Variants of an antibody Fv against a Pseudomonas DUF3509 protein

The target was a DUF3509 domain-containing protein from Pseudomonas: MFTAIKDIYDAFPDHSVAVTPRPDGKWLLSMCRNDRLELTRAFDGEAVFCKRRMHALIRDVALEMASLARRSA

The starting Fv, numbered sequentially along each chain, was: VH: QVQLQESGPGLVKPSQTLSLTCSFSGFSLTTSSVGVGWIRQPSGKGLEWLAHIYWDDNKNYNPSLKSRLTISKDTSKNQVSLKITSVTAADTAVYFCAHLRKVFKDFGYWGQGTLVTVSS VL: DIQMTQSTSSLSASVGDRVTITCRASQSIDFYLNWYQQKPGKAVKLLIYYEAVLQSGVPSRFSGSGSGTDYTLTISSLQQEDFATYFCQQSYDDPRTFGQGTKLEIK

Backbone model:
């Protein structure tokens, strides 16, 4: 069975990325850098098995991280 | 700092093979999900994608030019090469190489370009 | 092949103006739309990828928007250094294709 999870790890190589399933069919994305949690986000588990939905998630994460970088710079 | 530099012959005669080399620093093709692409621009004209190669040797070519193009990498030298066979005046252009991310599919950093003129 | 059309080849504007550059794809490309800036004698720069994500080091006066087939690049307050040629490019499908460019000139 093929999953799209590798793409989110590959998208953010400077972060420790964790993707954790939940009983309700949701998943939790956690992103840490320098031992600091920078972002958490719940997402629909359908994205795990759909490249298009995973890339939509990656885009939303990239937008949020670009906004955070501007504020902390 | 990601940097890329193109090198090429400057002048090539019609029917010959054009060979280009991209030398880069600040990233490596040992890293998953990165690649290098080639884009060209004839004088006063738009940009045309030619080919790209990823760290895992996955290659893609512009179908309109595919029979004449060969892309290759030397991971240990941080180099990517492009060959274009049977050149004509239509191949006169500035040639750019650029860093490519597989997931985002963007050309994130470009070299300054090298002019290649095809002339008798 | 997906054709990318920038209907305006040249725009004249003054420092401080709000500028909008448009790009149309021949089919839906979702958010796989990038914007680039080209100045004579300098390397091409990525400004925006994934339709709206600002590249690191690019000033916040640049923004992208759009969906489906219609996309825009906006410069909210034009600066002297923004006079350049701007290209859109789709990454939805190969061959990757570029718009023909919009040259932004001093009025």

All structures and effects reported here came from computational prediction, and none was measured.

Candidate 1 had aspartate in place of heavy-chain Gly108, in CDR-H3. Given this edit, the binder was predicted to bind better than its parent, the starting design. Neither residue made a lasting contact with the target, and heavy-chain Phe104 lost its packing against target Phe12, so the contacts did not explain the gain. An effect on loop shape was possible, since aspartate allows less backbone freedom than glycine. This candidate became the parent.

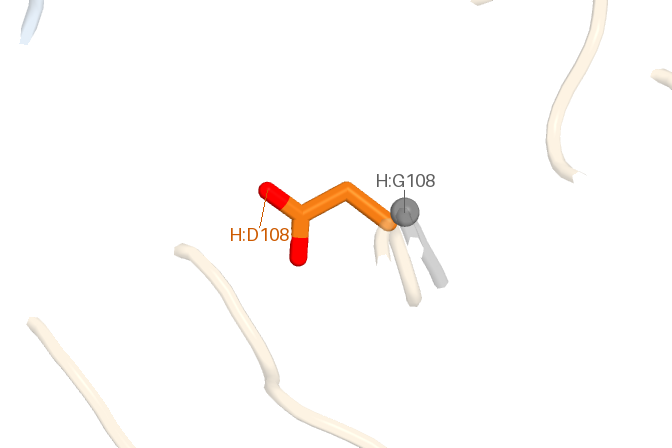
Aspartate (orange) in place of heavy-chain Gly108 (gray), with no target residue (blue in other close-ups) near enough to be drawn. In every panel, a dashed line is a polar contact in that particular model; only those that persist from model to model count as bonds in the text.

Candidate 2 had serine in place of heavy-chain Thr30 and glycine in place of heavy-chain Ser33, both in CDR-H1. The pair hindered predicted binding, and the parent was kept. Position 30 had no stable target contact with either residue. Ser33 had packed against and hydrogen-bonded to target Asp10, which glycine, lacking a side chain, only grazed. Heavy-chain Ser32 took up a hydrogen bond to Asp10 and light-chain Leu54 settled against target Arg70, apparently without making up the loss.

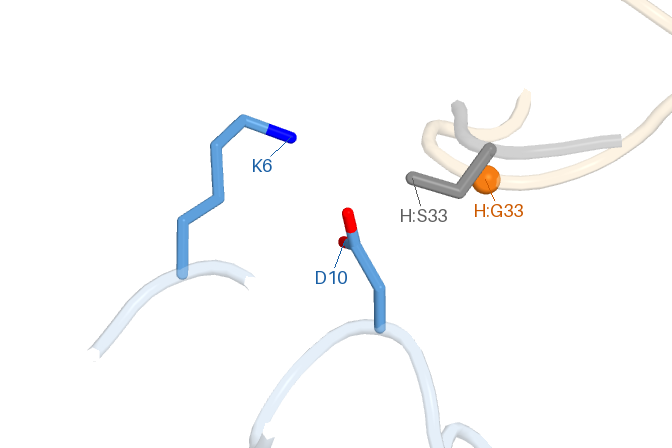
Glycine in place of heavy-chain Ser33, with target Lys6 and Asp10.

Candidate 3 had threonine in place of heavy-chain Val103 and phenylalanine in place of heavy-chain Asp108. Its predicted affinity came out far behind the parent's, and it was dropped. Val103, in CDR-H3, had rested against target Asp7, Asp10, Ala11 and Ile58, whereas the variant could not be placed reliably on the target. Threonine's hydroxyl may have suited this partly nonpolar patch poorly, but the favorable Asp108 was removed at the same time.

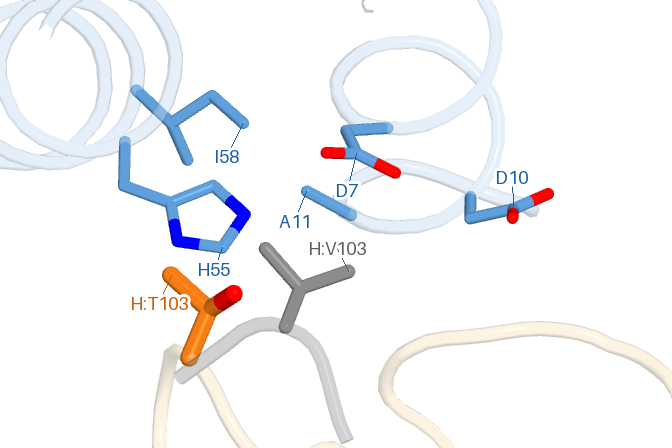
Threonine in place of heavy-chain Val103, with target Asp7, Asp10, Ala11, His55 and Ile58.

Candidate 4 had leucine in place of heavy-chain Phe104 and tyrosine in place of light-chain Val53. After these edits, the binder was expected to hold the target far more loosely than the parent, which was retained. Phe104, in CDR-H3, had covered target Ala11 and Ile58, and Val53, in CDR-L2, had lain against target Ala62 and Leu63. No dependable binding arrangement emerged. Shrinking one side chain and enlarging the other could have spoiled either hydrophobic fit.

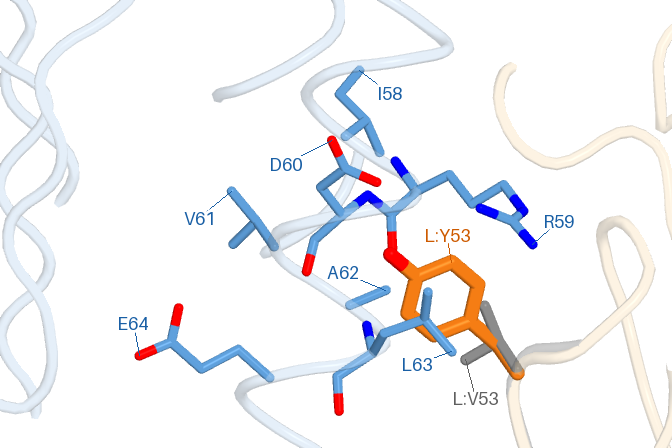
Tyrosine in place of light-chain Val53, overlaid on the parent's pose, with target residues Ile58 to Glu64.

Candidate 5 had glycine in place of heavy-chain Ser33 and aspartate in place of heavy-chain Asn58. Given these edits, the binder was predicted to bind far worse, and neither was kept. Again the hydrogen bond to target Asp10 passed to heavy-chain Ser32, and the packing from position 33 faded. Position 58, in CDR-H2, did not consistently reach the target before or after.

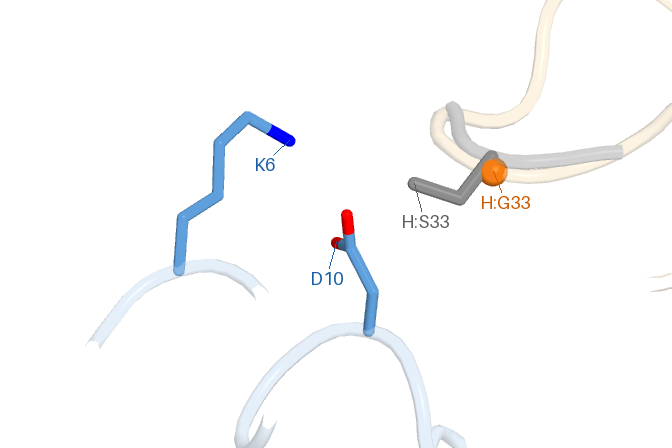
Target Lys6 and Asp10 beside glycine in place of heavy-chain Ser33.

Candidate 6 had only glycine in place of heavy-chain Ser33. For this binder, the edit hindered modelled binding and was set aside. The same exchange occurred at target Asp10, suggesting that the bond from heavy-chain Ser32 did not fully replace Ser33 in this parent. The comparison also implicated heavy-chain Asp58 in the larger loss of candidate 5, although no contact showed why.

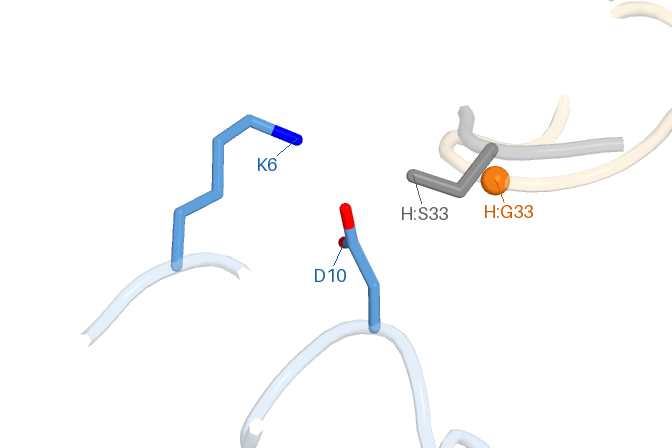
Glycine in place of heavy-chain Ser33, near target Lys6 and Asp10.

Candidate 7 had tyrosine in place of heavy-chain Ser32 and tryptophan in place of light-chain Asp30. Its computed affinity fell far behind the parent's, and it was discarded. Ser32 had hydrogen-bonded to target Lys6, which tyrosine only brushed. Tryptophan, in CDR-L1, packed against target Arg52, which aspartate had scarcely reached. The binder also shifted, losing the bond from heavy-chain Ser33 to target Asp10 and the packing of heavy-chain Val103 against target Ile58. One or both bulky rings may have displaced it.

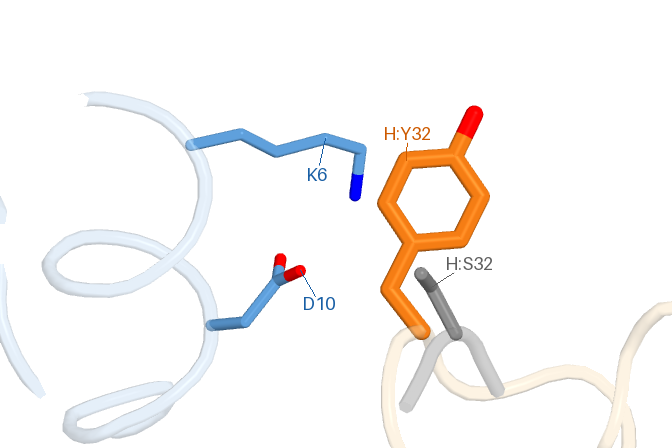
Tyrosine in place of heavy-chain Ser32, with target Lys6 and Asp10.

Candidate 8 had leucine in place of light-chain Tyr50 and histidine in place of light-chain Leu54, both in CDR-L2. After these edits, the binder was predicted to hold on about as tightly as the parent, which stayed in place. Leucine preserved both the packing and the backbone hydrogen bond with target Arg59, so an aromatic ring seemed dispensable there. Position 54 remained peripheral, with leucine skimming target Ala66 and Arg70 and histidine only Ala66.

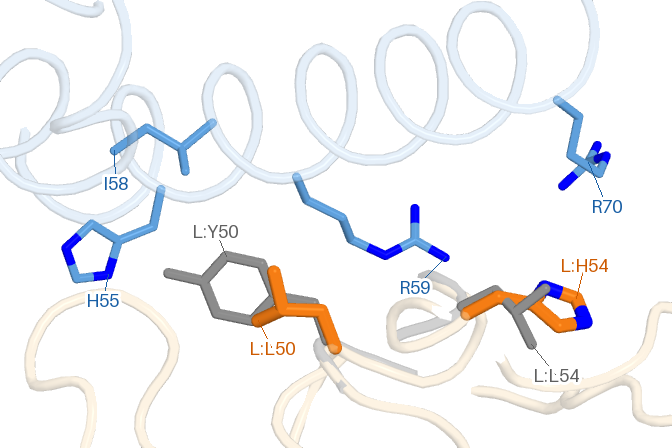
Leucine in place of light-chain Tyr50 and histidine in place of light-chain Leu54, with target His55, Ile58, Arg59 and Arg70.

Candidate 9 had serine in place of light-chain Pro95 and phenylalanine in place of light-chain Arg96, in CDR-L3. Given this pair, the binder was expected to bind better, and it became the parent. Neither position engaged the target steadily, but contacts changed elsewhere. Light-chain Asp30 formed a salt bridge with target Arg52, light-chain Tyr32 packed against the same arginine, and light-chain Tyr50 gained packing against target Ile58 as heavy-chain Val103 lost it. The benefit was probably indirect and could not be assigned to either edit.

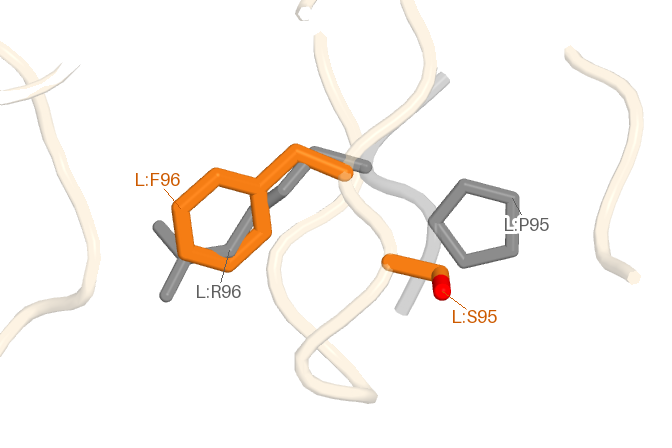
Serine in place of light-chain Pro95 and phenylalanine in place of light-chain Arg96, with no target residue close enough to show.

Candidate 10 had threonine in place of light-chain Val53. This single edit greatly hindered predicted binding and was rejected. Valine had packed against target Ala62 and Leu63, whereas the variant's position on the target was uncertain. Threonine has nearly the shape of valine but exchanges a methyl group for a hydroxyl, so the likely cost was a polar group facing side chains that offer it no hydrogen bond.

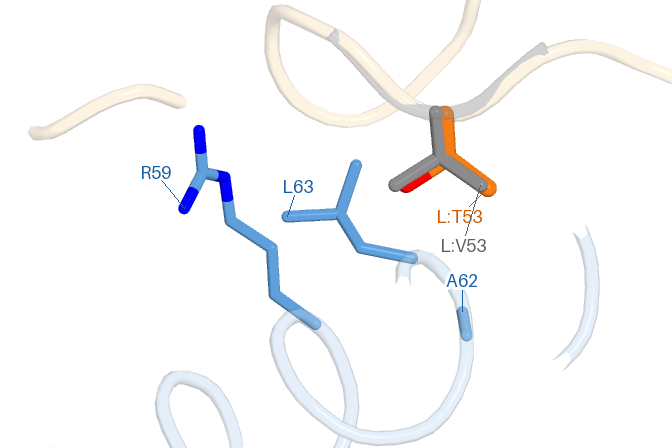
Threonine in place of light-chain Val53, overlaid on the parent's pose, with target Arg59, Ala62 and Leu63.

Candidate 11 had valine in place of heavy-chain Phe104 and glutamine in place of light-chain Tyr50. Its modelled affinity came out far behind the parent's, and it was not carried forward. Valine lost the packing against target Ala11 and hardly reached target Ile58. Glutamine kept the contacts with target Arg59 but also let go of Ile58, and heavy-chain Val103 no longer packed against target Asp10. Both edits thinned the nonpolar cover over Ile58, a plausible shared cause.

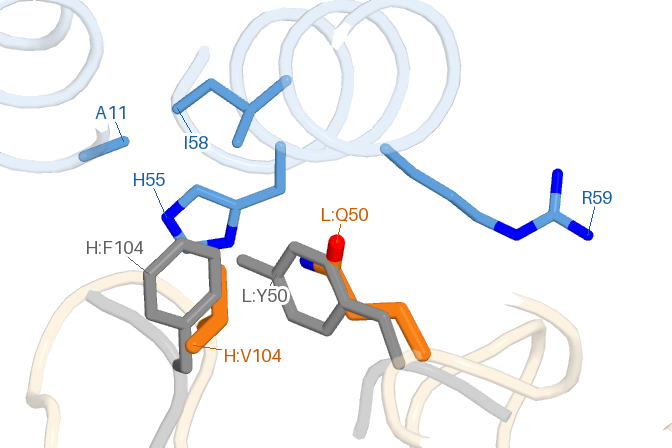
Glutamine in place of light-chain Tyr50 and valine in place of heavy-chain Phe104, with target Ala11, His55, Ile58 and Arg59.

Candidate 12 had glycine in place of heavy-chain Ser33 and glycine in place of light-chain Ser91. After these edits, the binder was predicted to hold the target more tightly, and it became the parent. Position 33 again ceded its hydrogen bond with target Asp10 to heavy-chain Ser32, and heavy-chain Val103 regained its packing against target Ile58. Position 91, in CDR-L3, had no persistent target contact in either form. Because Gly33 alone had been unfavorable earlier, the gain probably depended on Gly91, the inherited CDR-L3 edits, or both.

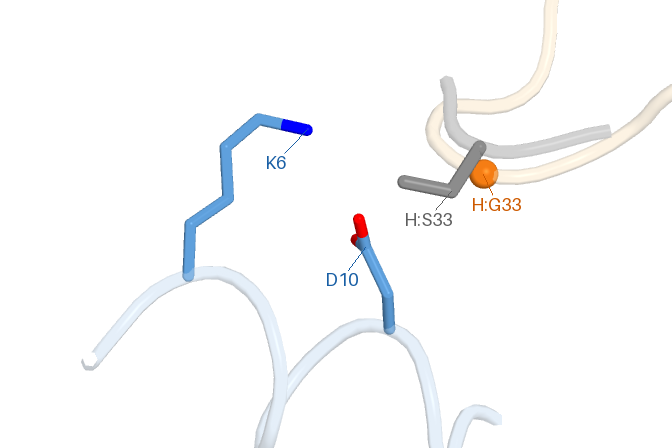
Glycine in place of heavy-chain Ser33, shown with target Lys6 and Asp10.

Candidate 13 had aspartate in place of heavy-chain Ser32 and valine in place of light-chain Leu54. Given these edits, the binder was expected to bind much as before, and the parent stood. Serine had hydrogen-bonded to target Lys6 and Asp10. Aspartate packed against Lys6 and formed a salt bridge with it, but brought a negative charge close to Asp10, so attraction and repulsion may have cancelled. Valine made only glancing contact with target Ala66.

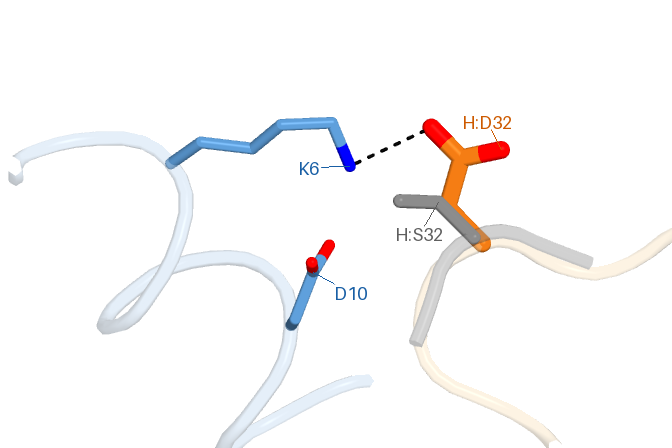
Aspartate in place of heavy-chain Ser32, with target Lys6 and Asp10.

Candidate 14 had histidine in place of heavy-chain Val103 and tryptophan in place of light-chain Tyr50. Together they strongly hindered computed binding and were dropped. Histidine still packed against target Asp7 and Asp10 and added a hydrogen bond to Asp10, but gave up target Ala11 and Ile58. Tryptophan reproduced tyrosine's contacts with target His55, Ile58 and Arg59. Lost hydrophobic packing at position 103 was the likelier cause, although a cost from the larger ring could not be excluded.

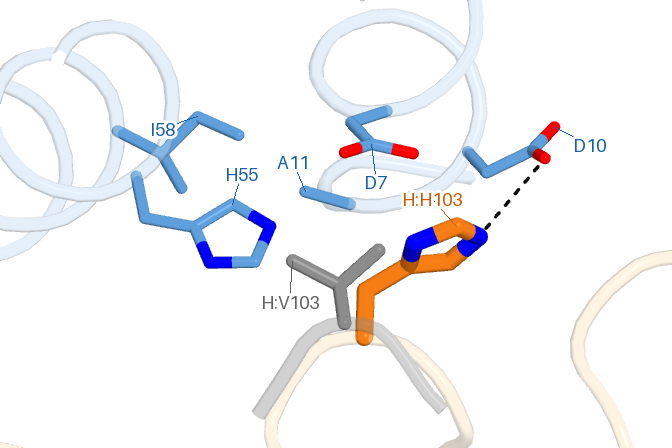
Histidine in place of heavy-chain Val103, with target Asp7, Asp10, Ala11, His55 and Ile58.

Candidate 15 had lysine in place of heavy-chain Val103 and leucine in place of light-chain Val53. Its predicted affinity trailed far behind that of the parent, which was kept. No trustworthy complex was obtained, so nothing showed that lysine paired with target Asp7 or Asp10. Its charge may have been unwelcome beside target Ala11 and Ile58, or leucine may have been too large for valine's place against target Ala62 and Leu63.

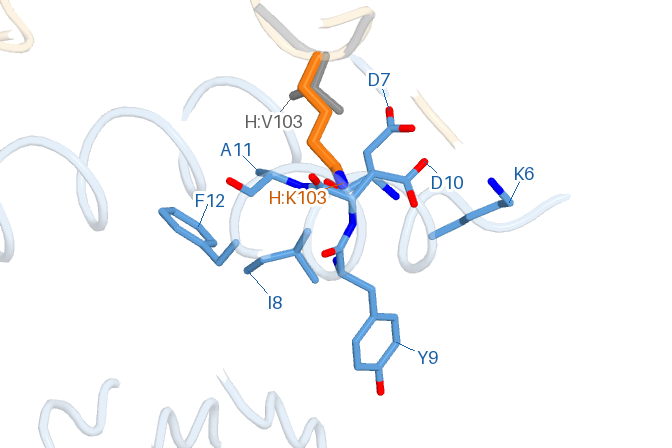
Lysine in place of heavy-chain Val103, overlaid on the parent's pose, with target residues Lys6 to Phe12.

Candidate 16 had tyrosine in place of both light-chain Ala52 and light-chain Val53. After these edits, the binder was modelled as holding on far more loosely than the parent, and they were discarded. Ala52 had lightly touched target Arg59 and Leu63, and Val53 had packed against target Ala62 and Leu63. The variant docked differently. Tyr52 packed against and hydrogen-bonded to target Arg52, while Tyr53 lay against target Ala56 and Arg59 and bonded to the Ala56 backbone. The rings perhaps could not fit the original arrangement.

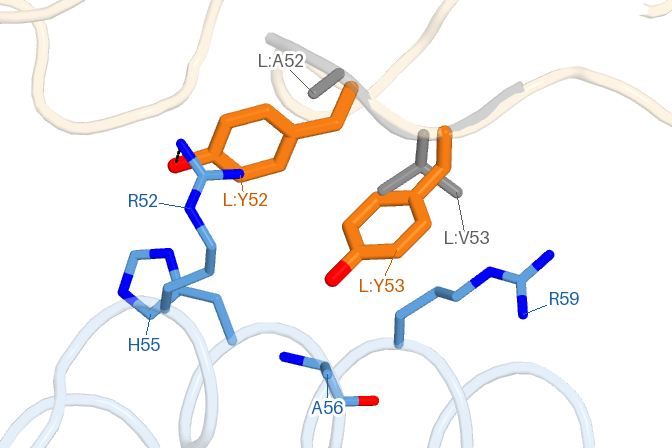
Tyrosine in place of light-chain Ala52 and Val53, with the parent overlaid on the variant's pose, beside target Arg52, His55, Ala56 and Arg59.

Candidate 17 had aspartate in place of heavy-chain Ser32 and aspartate in place of light-chain Tyr50. Given both, the binder was predicted to bind far worse, and the parent remained. Asp32 made the same contacts as in the neutral candidate 13, which pointed to position 50. There aspartate kept the contacts with target His55 and Arg59 and added a hydrogen bond to His55, but lost target Ile58, while light-chain Tyr32 lost its own bond to His55. A short, charged side chain seemed a poor substitute, even beside an arginine.

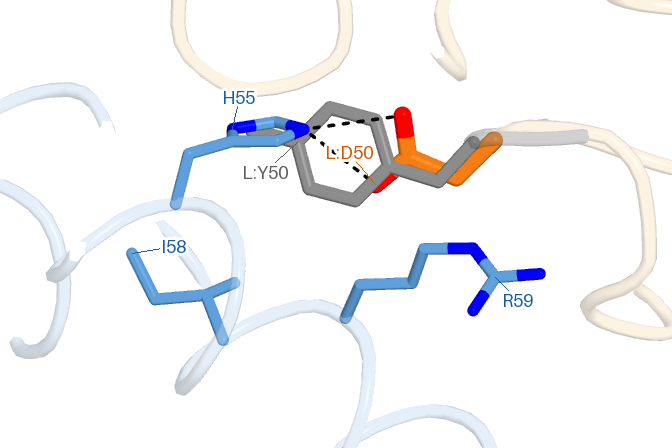
Aspartate in place of light-chain Tyr50, with target His55, Ile58 and Arg59.

Candidate 18 had arginine in place of light-chain Tyr49, a framework residue, and tyrosine in place of light-chain Val53. For this binder, the pair severely hindered predicted binding and was not adopted. Tyr49 had only skimmed target Ala62, whereas Val53 had packed against both Ala62 and Leu63. The variant had no reliably defined placement. Crowding at position 53 was consistent with the other tyrosine variants there, but the added charge may also have contributed.

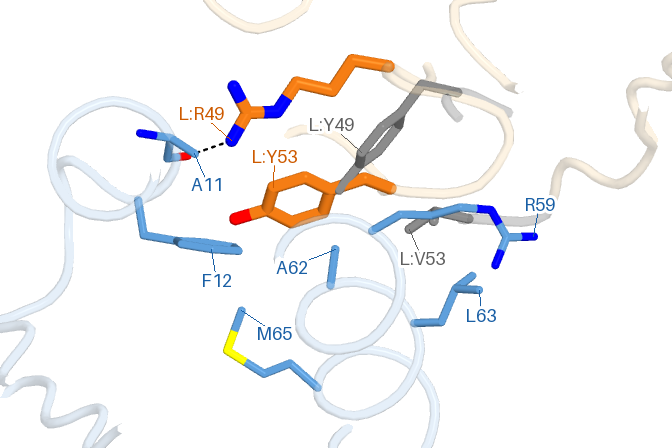
Tyrosine in place of light-chain Val53 and arginine in place of light-chain Tyr49, with target Ala11, Phe12, Arg59, Ala62, Leu63 and Met65.

The best design was candidate 12, which had a confidently modelled interface and was predicted to bind far better than the start. It carried heavy-chain Gly33 and Asp108 and light-chain Gly91, Ser95 and Phe96: VH: QVQLQESGPGLVKPSQTLSLTCSFSGFSLTTSGVGVGWIRQPSGKGLEWLAHIYWDDNKNYNPSLKSRLTISKDTSKNQVSLKITSVTAADTAVYFCAHLRKVFKDFDYWGQGTLVTVSS VL: DIQMTQSTSSLSASVGDRVTITCRASQSIDFYLNWYQQKPGKAVKLLIYYEAVLQSGVPSRFSGSGSGTDYTLTISSLQQEDFATYFCQQGYDDSFTFGQGTKLEIK

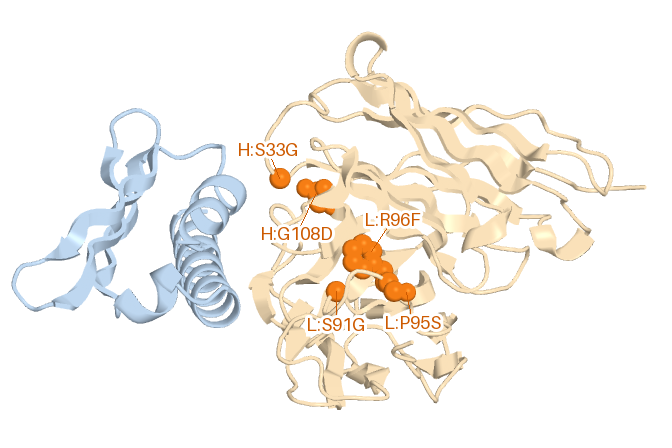
The final complex, with the target pale blue, the binder pale orange and side chains that differ from the start as orange spheres.

Overall, the predictions favored closely fitted nonpolar side chains against the target helices. The clearest case was valine at light-chain position 53, facing target Ala62 and Leu63, where even threonine was costly. Paired edits also supported valine at heavy-chain position 103 and phenylalanine at 104, over target Ala11 and Ile58. Light-chain position 50 appeared to need a sizeable, largely hydrophobic residue, tyrosine or leucine, against target Arg59.

Around this core, small, neutral heavy-chain Ser32 bridged target Lys6 and Asp10. Light-chain Phe31 packed against target His55, Ala56 and Arg59, light-chain Tyr32 hydrogen-bonded to His55, and light-chain Glu51 formed a salt bridge with Arg59, although these three were never varied. The predicted gains came with edits to CDR-H3 and CDR-L3 positions outside direct contact, and the outcome with heavy-chain Gly33 depended on the edits accompanying it. The predictions argued against polar or bulkier replacements for either valine, against uncovering target Ile58, and against trading hydrophobic packing for an extra hydrogen bond.